How does a small protein hold on to a surface that is part exposed strand, part greasy helix? The strand offers backbone hydrogen bonds, the helix offers nonpolar side chains, and charged groups lie around both. That is the problem posed by this site on an ANTAR domain-containing protein from an unclassified Cryobacterium.

The target sequence: MSNIAADGCRYPNFQAALSQGFQSVHAIPVRFRPNTIGALNLFRTRIGALSSEDSAIGQALADVATISLLHERSARKNATVNAQLQRALTSRVFTEQAKGVIAARNNINMDKAFTRLREHARAHQDPMHRSAANVINNVVMI

The starting design, a 71-residue minibinder: PPALFPDKDGDFVDLILLFGDGDIRLYFARFDPNGRLREEKEIARASRRLSPTEIILEMALGIIKAIRESQ

Backbone model:
Amino acid sequence: MSNIAADGCRYPNFQAALSQGFQSVHAIPVRFRPNTIGALNLFRTRIGALSSEDSAIGQALADVATISLLHERSARKNATVNAQLQRALTSRVFTEQAKGVIAARNNINMDKAFTRLREHARAHQDPMHRSAANVINNVVMI
Amino acid sequence: PPALFPDKDGDFVDLILLFGDGDIRLYFARFDPNGRLREEKEIARASRRLSPTEIILEMALGIIKAIRESQ
């Protein structure tokens, strides 16, 4: 990050802070090894390097941002995997129940019941779990 | 290296620290993929009368909340 004063129109809502004569900006990487996942931008109202104290504050807040990003990304990934697993399990439960209903109704084995269910789903352009739910709920008789 | 990270809606977020004489301020800025500003606001401020530890604690909650809401 070089001269942000020349690009001040990018941040119009804090123009008063910019009018104090920023000369440079520092970017502290938000990192998880080995990847950089973002940056924390530091603006100063004075010319020169950051004081030791301000640099330590900036680094600590960048570390907070790193931990927070990793936490939220992990939570999102876990939620996505859990939703995908739940959908798959529900679909299998519906399909197995529907096969059982079809097999019992028609006095056929489970393989033949599955074939009937699949053919009905294809004929109606439905996913298997929808046809299975309709069988279970007595919406359709296969 | 980008100063920005993607949010949950495909926009990009910038967190900005301003080191002033009397305080340290934290700003949140959100941009669309074309670089147009959608939102900019101050989300935390801490007086320099506070110790460095107190400043970090005061401002860390703002960072945590902003990142949670962006992700």
């Amino acid at each position: 990050m070089s001269n942000i004063a020349a690009d001040g129109c990018r941040y119009p809502n804090f123009q008063a802070a910019l009018s104090q004569g920023f000369q440079s900006v520092h970017a502290i990487p938000v990192r998880f090894r080995p990847n950089t996942i973002g940056a924390l931008n530091l603006f100063r109202t004075r010319i020169g390097a950051l004081s030791s104290e301000d640099s330590a504050i900036g680094q600590a807040l960048a570390d907070v941002a790193t931990i927070s990003l990793l936490h939220e990304r992990s939570a999102r990934k876990n939620a996505t995997v859990n939703a995908q697993l739940q959908r798959a399990l529900t679909s299998r439960v519906f399909t197995e129940q529907a096969k059982g209903v079809i097999a019992a109704r028609n006095n056929i084995n489970m393989d033949k019941a599955f074939t009937r269910l699949r053919e009905h789903a294809r004929a109606h352009q439905d996913p298997m779990h929808r046809s299975a739910a309709n069988v279970i709920n007595n919406v359709v008789m296969i | 290296p980008p100063a920005l990270f993607p949010d949950k809606d495909g926009d990009f977020v910038d967190l900005i620290l301003l080191f002033g004489d009397g305080d340290i301020r934290l700003y949140f800025a959100r941009f669309d993929p074309n670089g147009r500003l959608r939102e900019e606001k101050e989300i935390a401020r801490a007086s320099r009368r506070l110790s460095p530890t107190e400043i970090i604690l005061e401002m860390a909650l703002g960072i945590i909340k902003a990142i949670r809401e962006s992700q």

All structures and binding outcomes here are computed, not measured. The binder's first strand pairs with the target strand around Asn41 and Phe43, while its helix lies along the target helix from Ile57 to Glu72. Each round mutates the current lead, the best design so far, and mutations carry forward only when their variant takes over that role.

Round 1 changes binder Met59 to Phe, at a helix position resting on target Leu61. The bottom line is better predicted binding, and this variant becomes the current lead. Phe59 still meets Leu61, while binder Phe12 gains target Ile37 and Gly38, and binder Val13 pairs with the backbone of target Ala39. The rigid ring may fill the space better, helping that end of the strand settle.

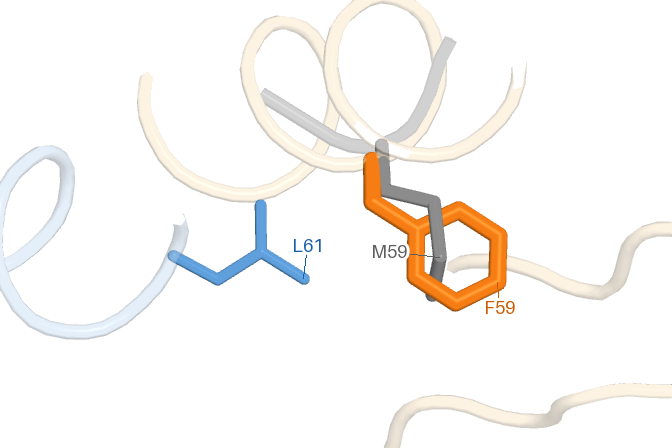
Binder Met59 to Phe beside target Leu61, with the old side chain gray, the new one orange and target residues blue. Here and below, any dashes link polar atoms that lie close in one sampled model; the description keeps to bonds found in a majority of the models.

Round 2 combines Leu4 to Ile with Ile55 to Gly. The old binder residues only graze target Arg10 and Ile57, respectively. The predicted effect on binding is detrimental. Ile4 brushes target Ile37 and Gly38, Gly55 has no lasting contact, and the new pairing at binder Val13 disappears. Glycine may loosen the helix, but the two mutations cannot be judged separately.

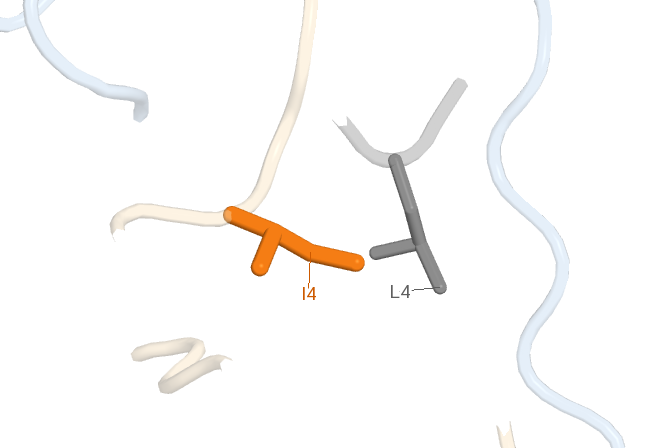
Binder Leu4 to Ile, with no target residue near enough to draw.

Round 3 takes binder Phe19 to Val, replacing a first-strand ring that touches target Leu42, Leu50, Asp54 and Ile57. Predicted binding is essentially unchanged, so Phe19 stays. Valine keeps only Leu42 of those four but adds a backbone hydrogen bond to target Thr45. Better strand pairing may offset the lost packing.

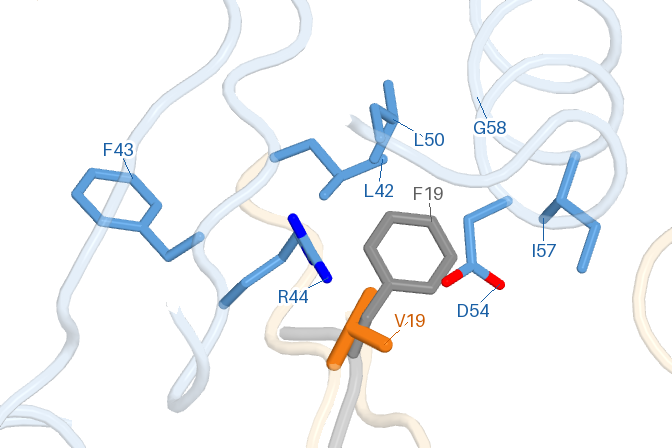
Binder Phe19 to Val among target Leu42, Leu50, Asp54 and Ile57.

Round 4 changes Ile63 to Tyr, where the binder helix sits against target Leu61, Val64 and Ala65. The variant is predicted to engage the target less strongly than the current lead. Tyrosine reaches target Ala65 and Ser68 but gives up Leu61 and Val64, suggesting that it is too long for this nonpolar patch.

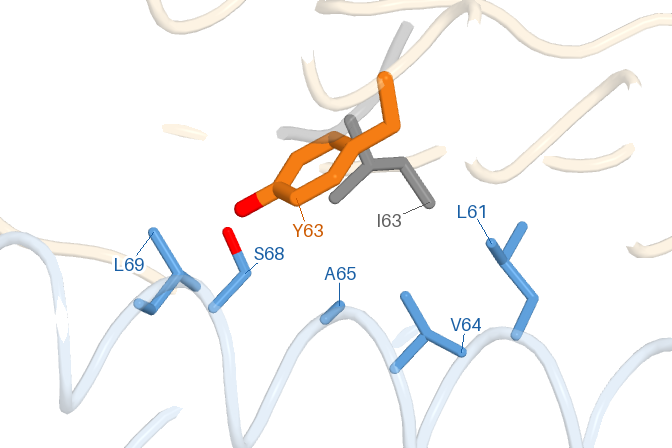
Binder Ile63 to Tyr near target Leu61, Val64, Ala65 and Ser68.

Round 5 changes binder Leu15 to Lys. The leucine lies against target Leu40, and its backbone pairs with target Ala39 and Asn41. The calculations indicate that this strongly disfavors complex formation. No reliable bound arrangement emerges, so there are no new contacts to read. Burying a charge in the middle of the strand pairing is a plausible cause.

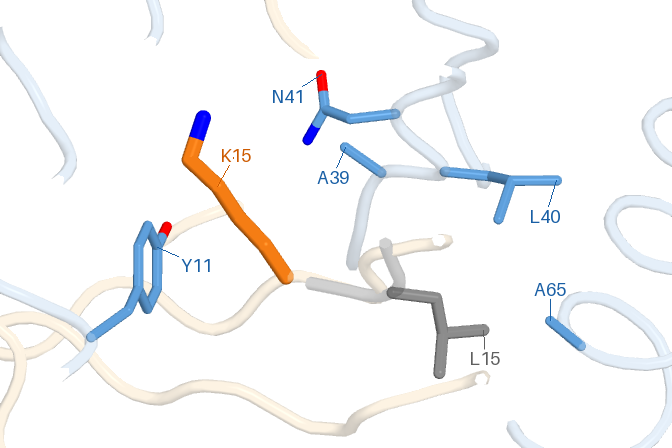
Binder Leu15 to Lys, overlaid on the earlier pose, near target Ala39, Leu40 and Asn41.

Round 6 takes Pro52 to Leu, early in the binder helix, where proline touches target Glu53 and Ile57. The modelled interface is worse than the current lead's. Leucine retains only Ile57, the binder shifts, and its Phe12 and Val13 lose contacts with the target strand. Proline's constrained ring may help position the start of the helix.

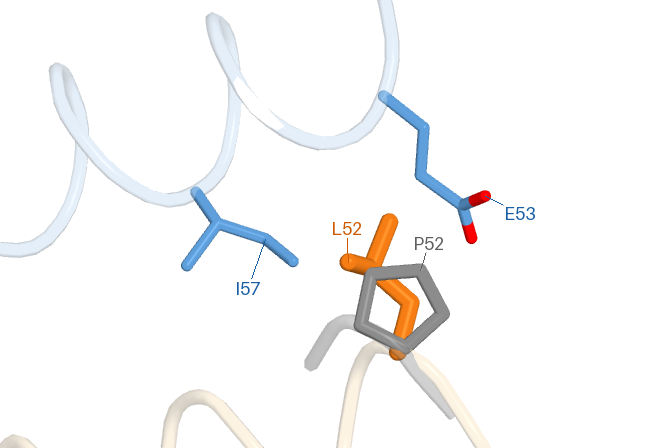
Binder Pro52 to Leu beside target Glu53 and Ile57.

Round 7 changes binder Phe59 to Tyr, adding a hydroxyl to the ring on target Leu61. The upshot is poorer predicted binding. The Leu61 contact survives, and the mixed changes elsewhere offer no clear explanation. Perhaps the hydroxyl is costly to bury in a spot that accepts methionine and prefers phenylalanine.

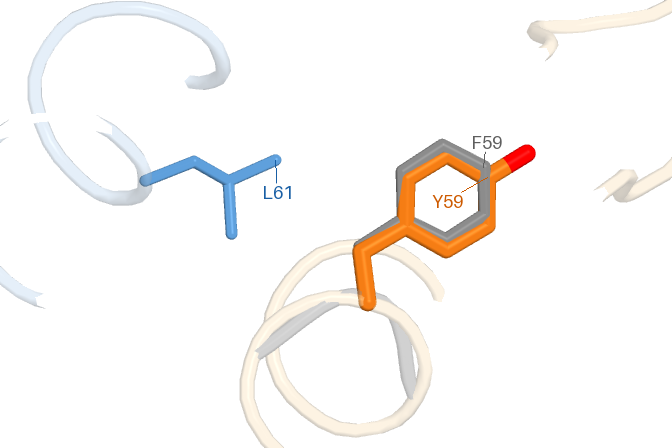
Binder Phe59 to Tyr beside target Leu61.

Round 8 changes Pro2 to Tyr, in a binder loop position with no consistent target partner. The computed effect on binding is unfavorable. Tyrosine hydrogen-bonds to target Tyr11 and touches target Asn41, but binder Phe12 and Val13 lose their hold on target residues 37 to 39. The new contacts may come at the expense of more useful ones.

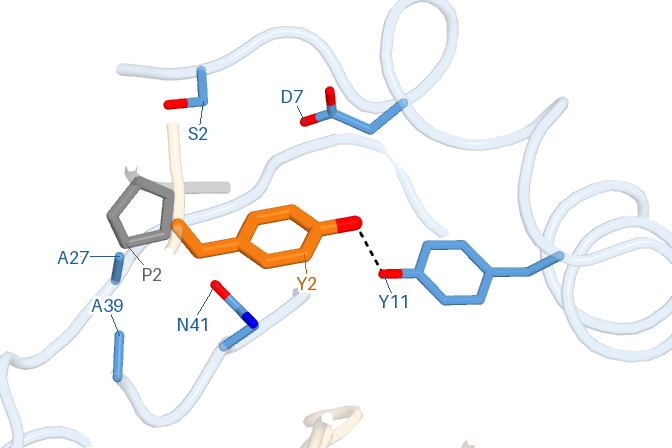
Binder Pro2 to Tyr near target Tyr11, Ala39 and Asn41.

Round 9 takes Ile56 to Ala, where the binder helix meets target Ile57 and Ala60. The predicted change in binding is a decrease. Alanine loses both partners and merely skims target Leu61, and the binder moves. The larger side chain probably helps seat one helix against the other.

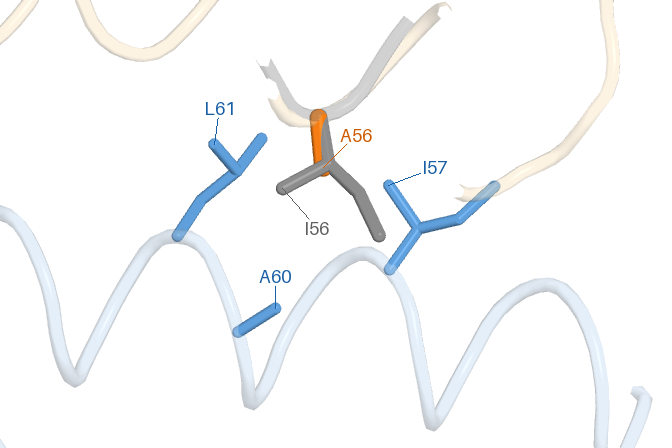
Binder Ile56 to Ala near target Ile57, Ala60 and Leu61.

Round 10 pairs Ile16 to Gln with Ala60 to Ser. Binder Ile16 touches target Tyr11, Phe14 and Phe43, and binder Ala60 touches target Val64. This variant is expected to engage the target more strongly than the current lead, and both mutations carry forward. Gln16 keeps the two phenylalanines, Ser60 keeps Val64, and the backbone of binder Leu15 gains a hydrogen bond to target Asn41. That bond may help, though other contacts are lost and neither mutation can be credited alone.

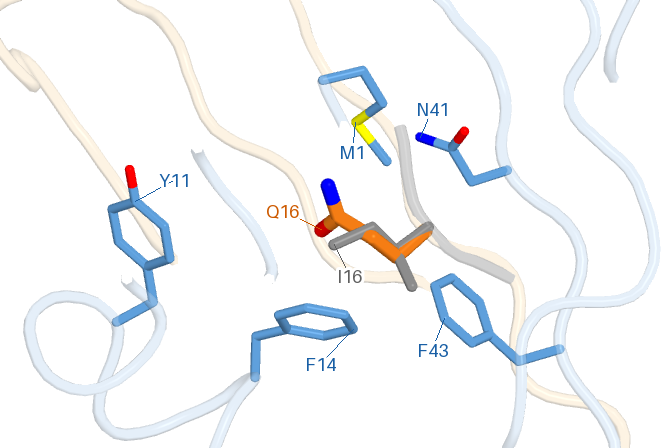
Binder Ile16 to Gln among target Tyr11, Phe14, Asn41 and Phe43.

Round 11 changes binder Asp11 to Glu, at a loop residue whose backbone hydrogen-bonds to target Arg73. By calculation, this disfavors the complex. Glu11 finds no stable partner, and neighboring binder Phe12 loses target Thr36 and Gly38. One extra methylene may be enough to disturb the loop leading into the strand.

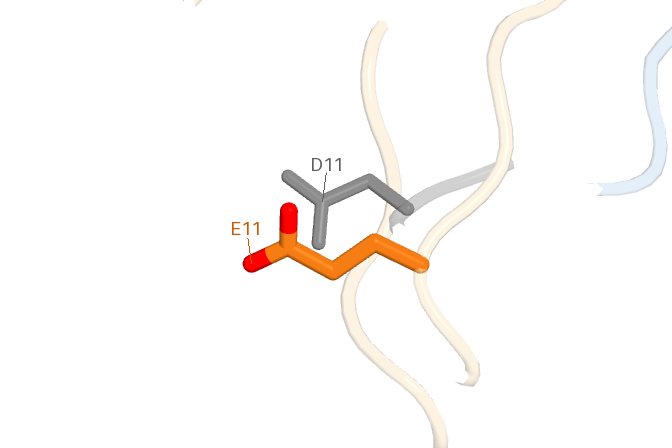
Binder Asp11 to Glu, with no target residue close enough to show.

Round 12 takes binder Phe12 to Ser. The ring covers target Thr36, Ile37 and Gly38 at one end of the paired strands. The predicted interface falls below the current lead's. Serine makes no lasting contact, and binder Asp11 loses its bond to target Arg73. Because glycine leaves the target backbone exposed, a broad ring probably covers this stretch as serine cannot.

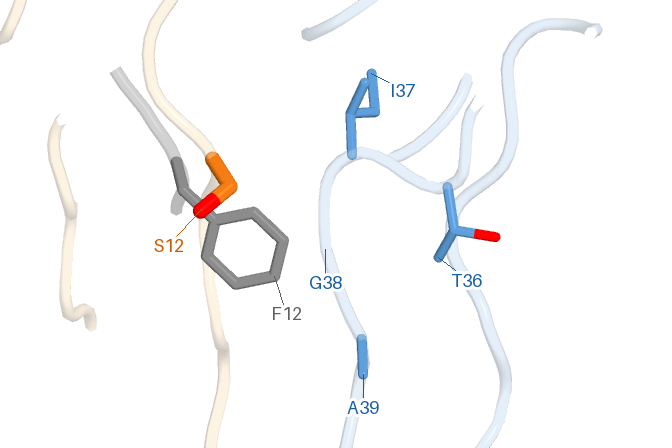
Binder Phe12 to Ser beside target Thr36, Ile37 and Gly38.

Round 13 changes Glu40 to Ser on the binder's third strand. The glutamate touches target Tyr11 and hydrogen-bonds to target Asn13 and the backbone of Phe14. The net result is much poorer predicted binding. Serine holds none of these contacts, and the binder shifts. It is likely too short to replace a carboxylate that anchors the start of a target helix.

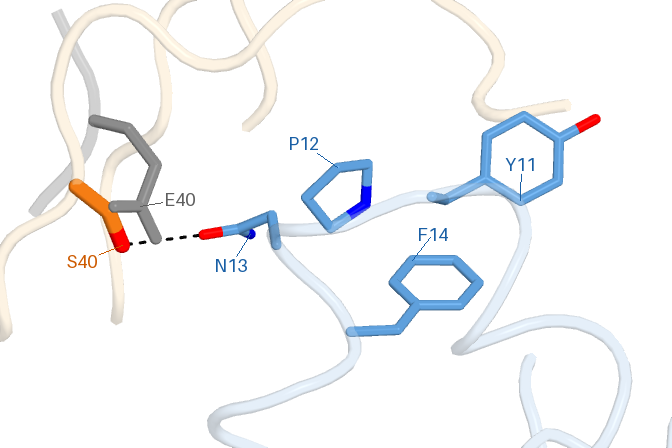
Binder Glu40 to Ser near target Tyr11, Pro12, Asn13 and Phe14.

Round 14 changes binder Phe19 to Asn, revisiting the ring on target Leu42, Leu50, Asp54 and Ile57. The effect on modelled binding is detrimental. Asparagine keeps the backbone pairing with target Phe43 and hydrogen-bonds to Asp54, but loses the nonpolar packing. Since valine is tolerated in round 3, nonpolar character seems to matter more here than size.

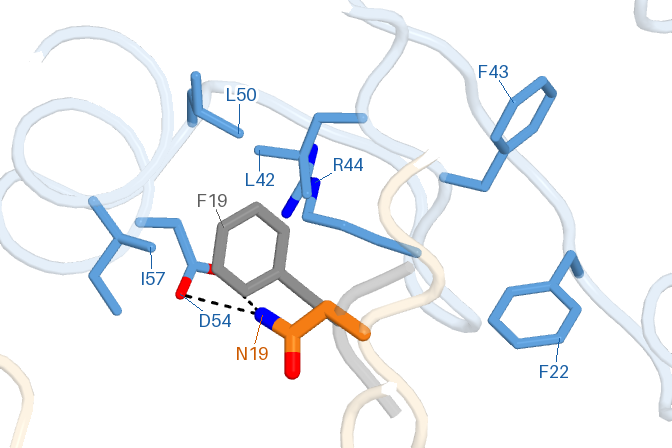
Binder Phe19 to Asn among target Leu42, Leu50, Asp54 and Ile57.

Round 15 takes Phe31 to Leu, where the binder's second strand leans on target Tyr11. Predicted binding decreases. Leucine touches target Asn13 instead, the pose changes, and binder Asp11 and Phe12 lose contacts. The meeting of two aromatic side chains may help set the binder's orientation.

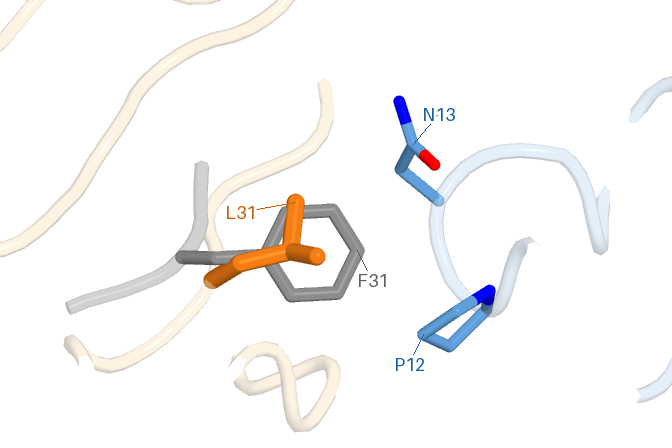
Binder Phe31 to Leu near target Pro12 and Asn13.

Round 16 changes binder Leu15 to Gln, at the position that touches target Leu40 and pairs with Ala39 and Asn41. The variant is predicted to hold the target less tightly than the current lead. Only backbone pairing with Asn41 remains at this position, and the binder shifts. Together with the lysine result, this suggests that even an uncharged polar group is unwelcome here.

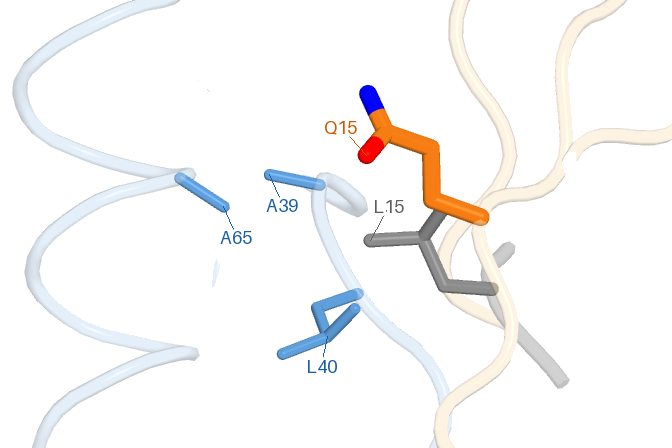
Binder Leu15 to Gln near target Ala39, Leu40 and Ala65.

Round 17 changes Gln71 to Ser at the binder's C-terminus, which touches target Glu72. The calculations indicate that this favors complex formation, and the variant becomes the current lead. Serine keeps that contact, while binder Arg30 gains a salt bridge to Glu72 and binder Ala29 regains target Tyr11. The shorter side chain may give the arginine room to approach.

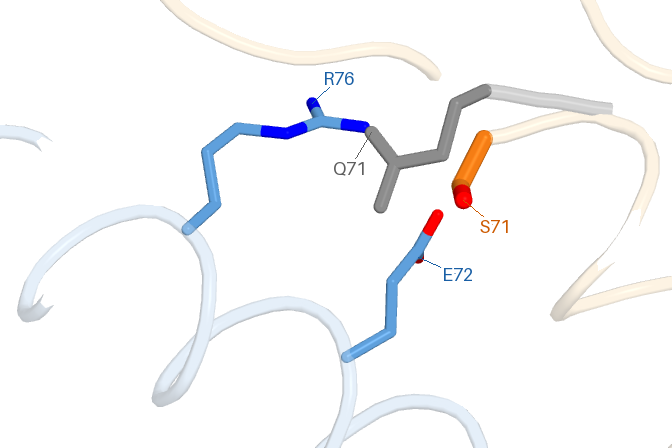
Binder Gln71 to Ser beside target Glu72 and Arg76.

Round 18 combines Phe19 to Val with Ile64 to Val. Binder Phe19 contacts target Leu42, Leu50, Asp54 and Ile57, while binder Ile64 rests on target Val64. The computed interface is worse than the current lead's. Val19 touches target Leu42 and Arg44 and adds pairing with Thr45, but the binder's new Val64 only brushes the target helix. Round 3 points suspicion at the shortened helix residue, although the lead has changed since then and that mutation is not tested alone.

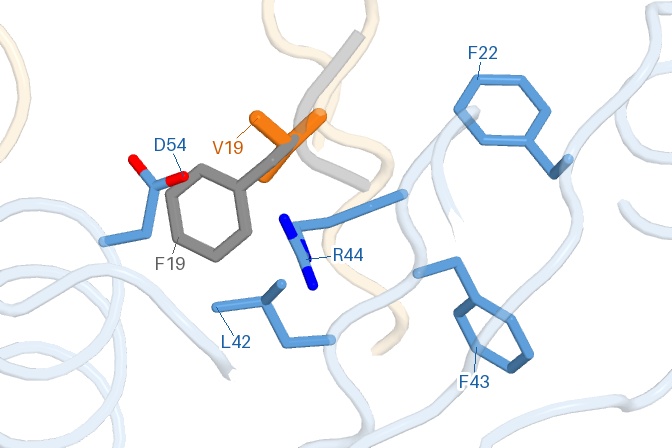
Binder Phe19 to Val near target Leu42, Phe43, Arg44 and Asp54.

Round 19 tries Asp11 to Glu on the lead that now carries Ser71, where the backbone of binder Asp11 still bonds to target Arg73. The bottom line is far poorer predicted binding. Glutamate forms a salt bridge with target Arg76 instead, while binder Asp14 loses its bond to target Tyr11 and binder Phe19 loses target Leu50 and Ile57. As in round 11, the longer side chain seems to unsettle other contacts, and a new charge pair does not make up for them.

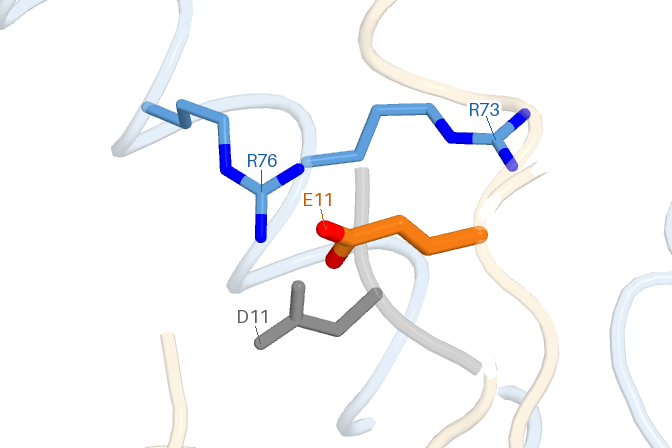
Binder Asp11 to Glu beside target Arg73 and Arg76.

The best design overall is the lead from round 17, carrying Ile16 to Gln, Met59 to Phe, Ala60 to Ser and Gln71 to Ser. It is predicted to bind far better than the starting design, and its interface is modelled with confidence.

Its sequence: PPALFPDKDGDFVDLQLLFGDGDIRLYFARFDPNGRLREEKEIARASRRLSPTEIILEFSLGIIKAIRESS

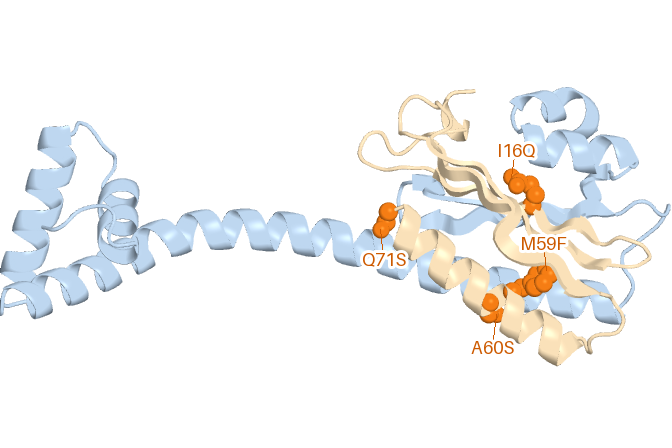
The final complex, with the target pale blue, the binder pale orange and the side chains that differ from the start as orange spheres.

For this target, the predictions favor a binder strand that pairs along the target backbone from Ile37 to Phe43, supported by nonpolar side chains. On the binder, that means a broad ring at 12, leucine rather than a polar or charged residue at 15, and a hydrophobic residue at 19. Along the binder helix, they favor proline at 52, isoleucines at 56, 63 and probably 64, and phenylalanine at 59 against target Leu61. Tyrosine fares worse at both 59 and 63.

Around that core, the models prefer binder Glu40 reaching target Asn13 and Phe14, binder Phe31 against target Tyr11, aspartate rather than glutamate at binder position 11, and a small serine at 71. Binder Gln16 and Ser60 are favored as a pair. The predictions argue against shortening the anchors at 40 and 56, and against buying an isolated hydrogen bond or salt bridge at the cost of existing packing. Above all, many of the designs predicted to bind less well loosen the contacts of binder Phe12 and Val13, which marks that end of the strand as one to preserve.